# Nanobody mutations against an AraC family transcriptional regulator

The target is an AraC family transcriptional regulator from Nocardiaceae, possibly one domain of it, and the binder is a nanobody.

Target sequence: MSHDEIVIKSVPGVRVAELTGTAGGFDPERIGPVVKPLFGALMDGLADAGIEGVGPAVAYYERTPVGEDVVVHAGIPVSPEVRSGRGFAVLDLPEIPRAATLVYRGAMEHVLPAWRSLEQWIDENGYRADGPARERYLVYTENPDDWVTELQVPVTAS

Starting nanobody sequence: QVKLEESGGGLVQAGGSLRLSCAASGSINSIQFMGWFRQAPGKEREFVADIETGDGKTYYADSVKGRFTIYRDNYKNTVYLQMNSLKPEDTAVYYCNAFVLVPLQSYWGQGTQVTVSS

Every structure and every verdict on binding here comes from computation; nothing has been measured. Residues are numbered sequentially along each chain.

## Q32E

The first variant changes Q32, in CDR1 of the nanobody, to glutamate. Against the starting design, this mutation is expected to enhance affinity.

In the starting model, Q32 packs against the target's L112. E32 instead forms a salt bridge with the target's R63 and packs against F26. Elsewhere, the binder's R45 gains a salt bridge with the target's D123. The likely reason for the gain is charge: glutamate brings a negative group to a positive arginine, where glutamine is neutral. Q32E becomes the working design.

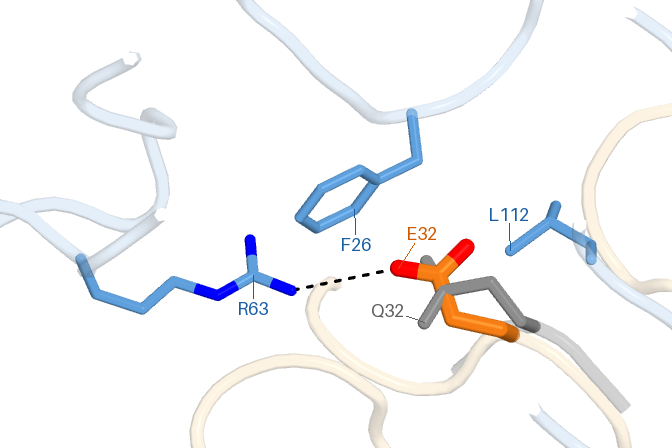
Q32E, with the old side chain in gray, the new one in orange and the target's F26, R63 and L112 in blue. In every panel, a dashed line is a polar contact in that particular model; the text counts only contacts that most of the models share.

## L104K

Next comes L104, in CDR3, changed to lysine. The mutation is computed to be highly unfavorable.

L104 packs against the target's E119, A129 and V153. With K104 the model no longer settles on a reliable placement, so there are no new contacts to interpret. A plausible reason is that lysine puts a charge where the leucine was packing against the nonpolar A129 and V153. E119 could in principle attract it, but that is evidently not enough in the model. The working design stays as it was.

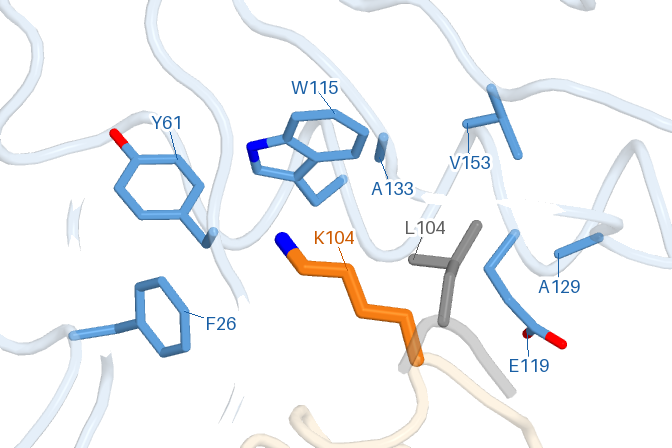
L104K laid onto the earlier design's pose, with the target's F26, Y61, W115, E119, A129, A133 and V153.

## L104I

The same position now takes isoleucine. In silico, this variant performs about on par with the working design.

I104 still packs against the target's E119 and V153, but it trades A129 for W115. The N29 backbone also loses its hydrogen bond to the target's E68. Isoleucine is as greasy as leucine and similar in size, which probably explains why so little changes. With no clear gain, L104 is kept.

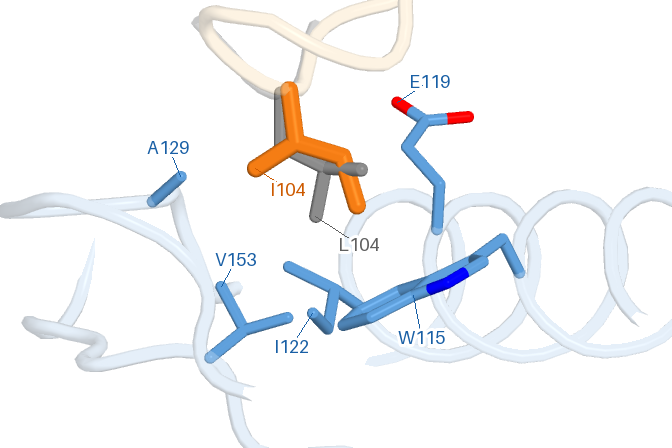
L104I, with the target's W115, E119, I122, A129 and V153.

## G35Y

G35 sits in CDR1, and here it becomes tyrosine. The modelled interface deteriorates badly.

Before the change, G35 makes only slight contact with the target's R116. Afterwards, the predicted pose is too uncertain to read. Size is the natural suspect: glycine has no side chain, and tyrosine introduces a bulky ring where there may be no room for one. The mutation is dropped.

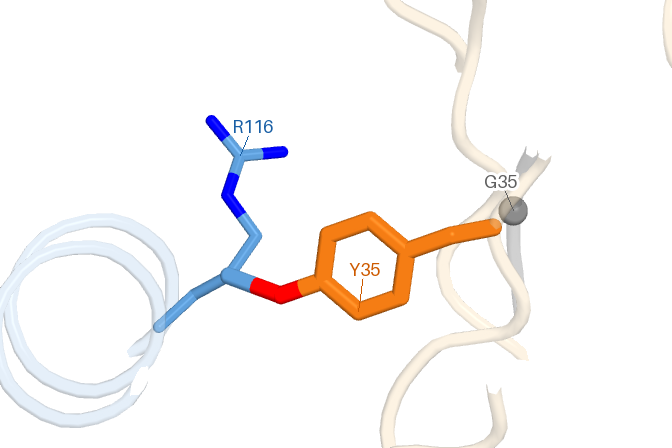
G35Y, with the target's R116.

## S27N

S27, also in CDR1, is changed to asparagine. The predicted effect on affinity is close to neutral.

S27 lightly touches the target's E68, and N27 has no steady contact at all. Two interactions elsewhere disappear from the model: the N29 backbone hydrogen bond to E68 and the salt bridge between the binder's R45 and the target's D123. The flat outcome is not what those losses would suggest, and the contacts do not explain it. Swapping one small polar residue for another at the edge of the interface may simply matter little. On its own, S27N is not carried forward.

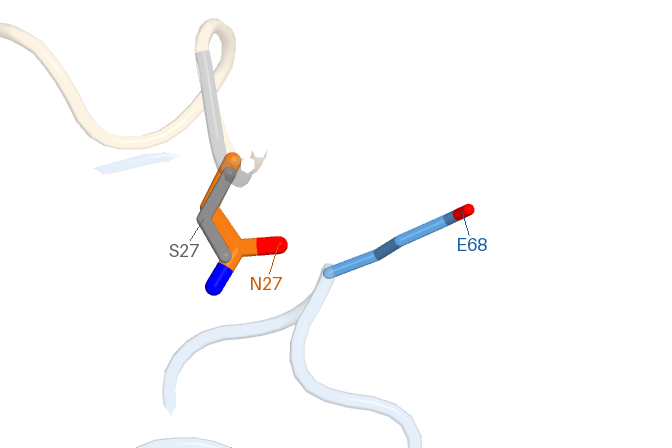
S27N, with the target's E68.

## V102M

V102, in CDR3, becomes methionine. This variant underperforms the working design by a wide margin in silico.

V102 packs against the target's F26, Y61, E62 and R63, and its backbone hydrogen-bonds to R63. M102 keeps all of that packing and adds V70, but the backbone hydrogen bond is gone. The longer side chain may not fit here without disturbing the loop, so extra reach does not compensate. V102 stays.

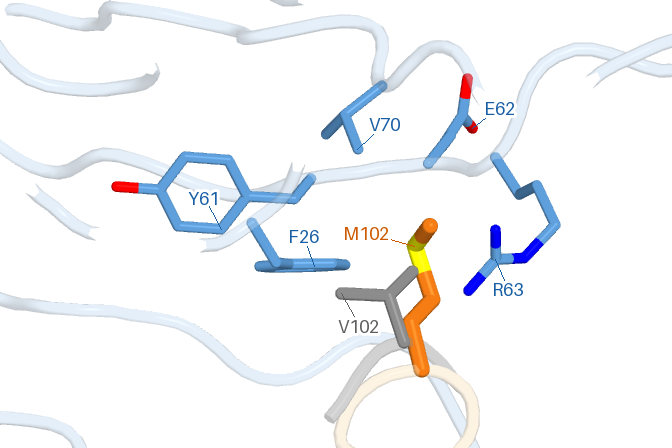
V102M, with the target's F26, Y61, E62, R63 and V70.

## L104F

Back at position 104, leucine is replaced by phenylalanine. The mutation is computed to be favorable.

F104 keeps the leucine's contacts with the target's E119, A129 and V153, and adds W115 and I122. S106 now packs against E119, though its backbone hydrogen bond to that residue is lost, as is the one from the N29 backbone to E68. The probable reason for the gain is a larger, aromatic side chain that covers more of this largely nonpolar patch. L104F joins Q32E in the working design.

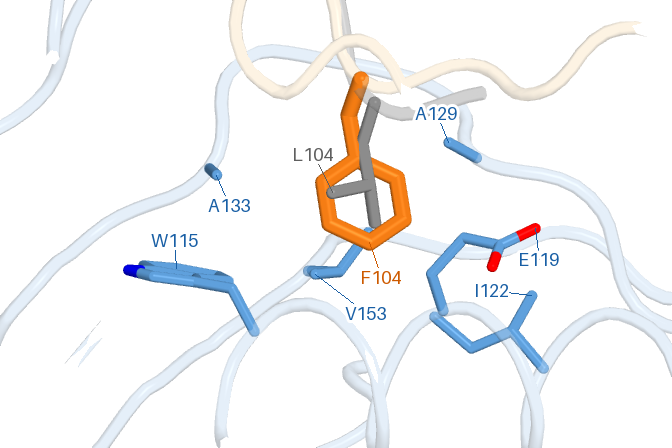
L104F, with the target's W115, E119, I122, A129, A133 and V153.

## S27N/L101V

This variant pairs two mutations: S27N, seen before, and L101V in CDR3. Together they outperform the working design in silico.

N27 touches the target's E68 only lightly, just as S27 does. V101 packs against the same target residues as L101, namely F26 and W115. The one gain is elsewhere, where E32 now also packs against L112. S27N looked neutral when tried alone in an earlier background, which hints that L101V matters more, but L101V is never tested by itself. Perhaps the smaller valine lets the neighboring residues settle better. Both mutations are carried forward.

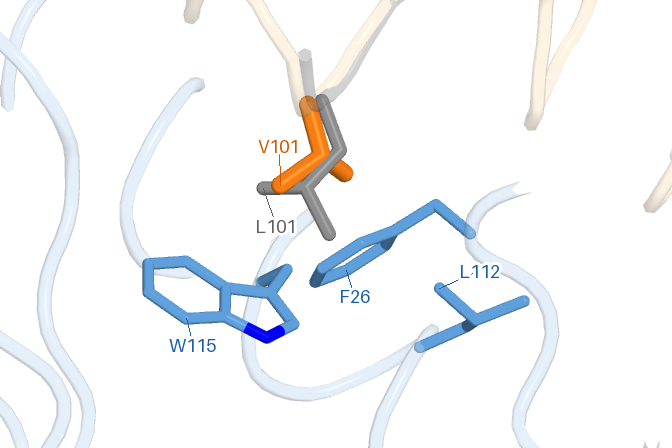
L101V, with the target's F26, L112 and W115.

## D50W

D50, in CDR2, is changed to tryptophan. Predicted affinity falls sharply.

D50 forms a salt bridge with the target's R116. W50 yields no dependable pose, so its contacts cannot be judged. The simplest reading is that the mutation removes a negative charge facing an arginine and puts a much larger, uncharged side chain in its place. D50 stays.

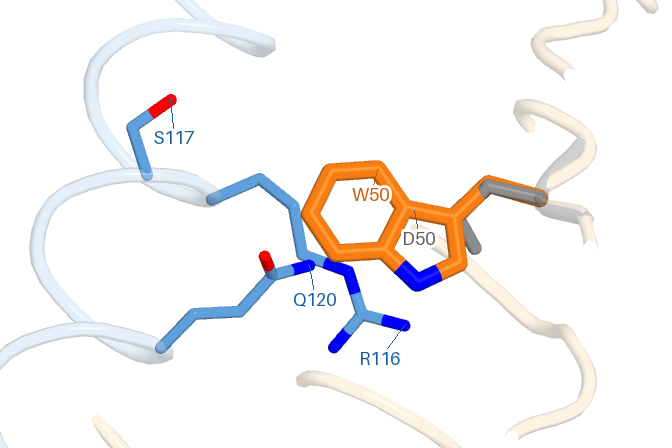
D50W laid onto the earlier design's pose, with the target's R116, S117 and Q120.

## E32R/S106I

Here E32 in CDR1 becomes arginine and S106 in CDR3 becomes isoleucine. The pair is computed to be strongly unfavorable.

In the working design, E32 forms a salt bridge with the target's R63 and packs against L112, while S106 hydrogen-bonds to E119 and packs against it. Neither replacement gives a trustworthy pose. E32R would set one positive charge near another, and S106I gives up a polar group, so either could do harm. Their shares cannot be separated. Both are rejected.

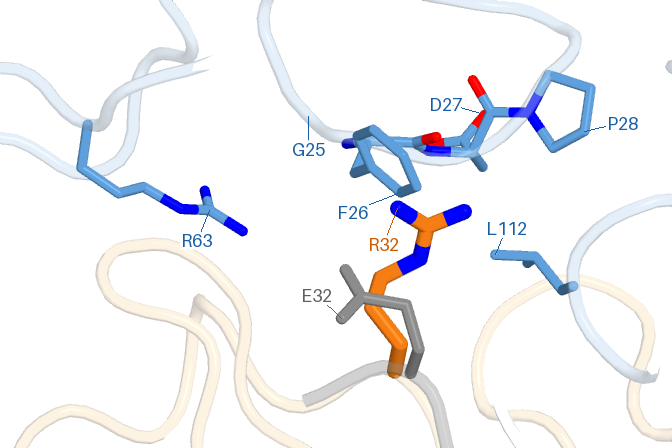
E32R laid onto the earlier design's pose, with the target's G25, F26, D27, P28, R63 and L112.

## Y59F/F99E

Y59, in CDR2, becomes phenylalanine, and F99, in CDR3, becomes glutamate. The modelled interface again deteriorates severely.

Y59 only grazes the target's P113, whereas F99 packs against W115, R116 and E119. No reliable placement emerges for the variant. F99E looks the likelier culprit, since it swaps an aromatic ring for a negative charge close to the target's own E119, but the two mutations are not tested apart. The working design is unchanged.

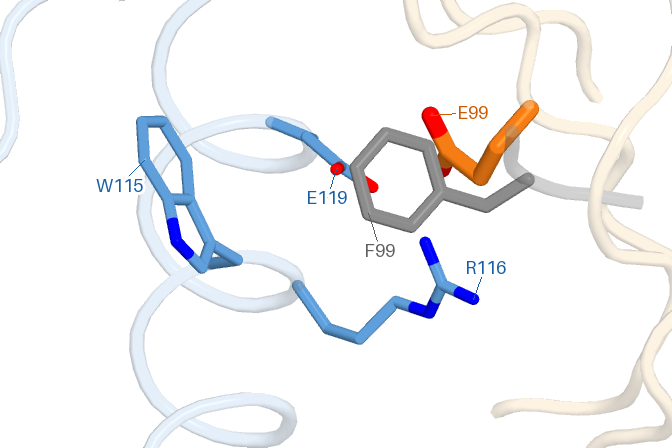
F99E, with the target's W115, R116 and E119.

## E52D

E52, in CDR2, is shortened to aspartate. The mutation is expected to reduce affinity.

E52 lightly touches the target's L112 and P113, and D52 reaches only L112. The charge is the same, so the shorter side chain is the likely issue, although such slight contacts explain the result only in part. E52 is retained.

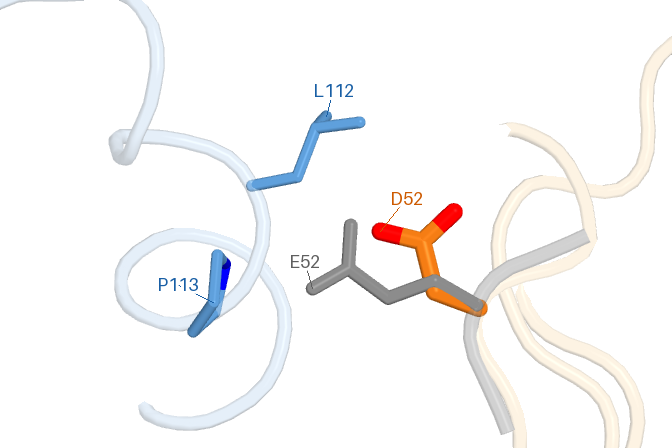
E52D, with the target's L112 and P113.

## V101Y

V101 is now changed to tyrosine. This variant underperforms in silico.

Y101 keeps the packing against the target's F26 and W115 and adds Y61 and A133. In exchange, E32 loses its packing against L112, and F104 loses I122. The bulk of tyrosine probably gains local contact at its neighbors' expense. V101 remains.

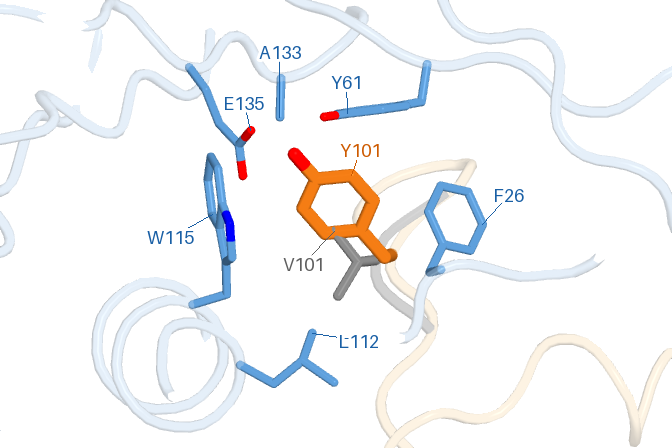
V101Y, with the target's F26, Y61, L112, W115, A133 and E135.

## F99L

F99 is tried as leucine, this time with no other mutation. The change is computed to be unfavorable.

L99 still packs against the target's R116 and E119 but no longer against W115. Leucine is nonpolar too, so what seems to be missing is the aromatic ring that met the tryptophan. F99 stays.

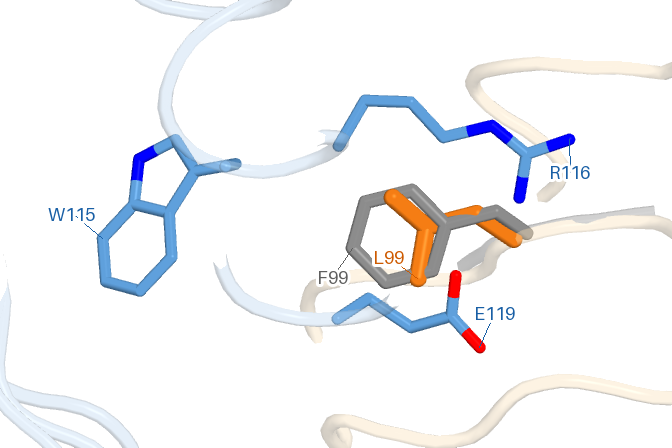
F99L, with the target's W115, R116 and E119.

## F33L/G35S

Two CDR1 mutations come together: F33 to leucine and G35 to serine. Predicted affinity drops steeply.

L33 keeps the target's L112 and R116 but loses P113, and S35 touches R116 as lightly as G35 does. The binder's N97 loses its hydrogen bond to R116. New packing from F37 and F47 onto R116, and from E52 onto L112, does not rescue the variant. Loss of the aromatic ring at 33 may contribute, as may added bulk at 35; the pair leaves this open. Neither is kept.

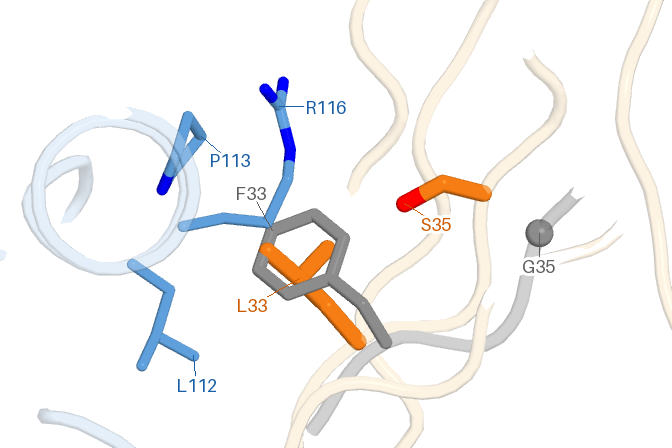
F33L and G35S, with the target's L112, P113 and R116.

## V102P

Finally, V102 becomes proline. The modelled interface is much worse.

P102 keeps the packing against the target's F26, Y61, E62 and R63, keeps the backbone hydrogen bond to R63, and adds V70. Elsewhere, the V101 backbone gains a hydrogen bond to R63, while V101 loses W115 and E32 loses L112. The contacts at 102 itself do not account for so large a drop. Proline's rigid backbone, which may shift the loop, is one possible cause. V102 stays.

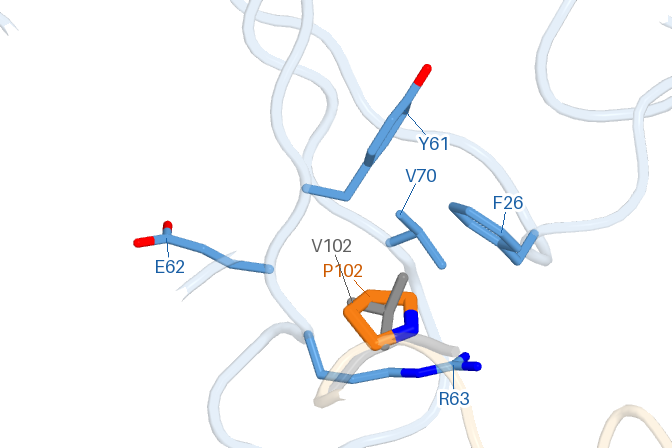
V102P, with the target's F26, Y61, E62, R63 and V70.

## The overall best design

The best design carries Q32E, L104F, S27N and L101V, and is predicted to be far better than the starting one.

Best nanobody sequence: QVKLEESGGGLVQAGGSLRLSCAASGNINSIEFMGWFRQAPGKEREFVADIETGDGKTYYADSVKGRFTIYRDNYKNTVYLQMNSLKPEDTAVYYCNAFVVVPFQSYWGQGTQVTVSS

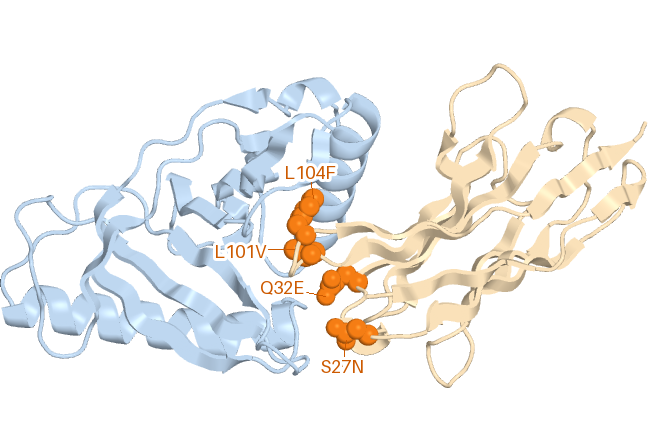
The whole complex, with the target in pale blue, the binder in pale orange and the side chains that differ from the start as orange spheres.

## What this target wants from a binder

The predictions favor negative charge opposite the target's arginines. Glutamate at 32 suits R63, and aspartate at 50 suits R116. Tryptophan at 50 is predicted to fail, and arginine at 32 is best avoided, though it was tried only alongside S106I.

CDR3 carries much of the nonpolar contact. Position 104 favors a large aromatic side chain, accepts leucine or isoleucine less favorably, and does not tolerate lysine. Position 99 favors phenylalanine against W115; leucine is weaker in the models, and glutamate is suspect, though tested only with Y59F. At 101, valine is preferred to tyrosine and perhaps to leucine, a comparison clouded by S27N. At 102, valine is the one to keep, since methionine and proline both do badly despite touching more of the target.

Around the edge, glycine at 35 should not become tyrosine, and glutamate at 52 is better left at full length. Phenylalanine at 33 is worth keeping, with the caution that its replacement was tested only together with G35S. The broader lesson is that added contacts do not guarantee a better prediction: a new side chain also has to leave its neighbors' interactions intact.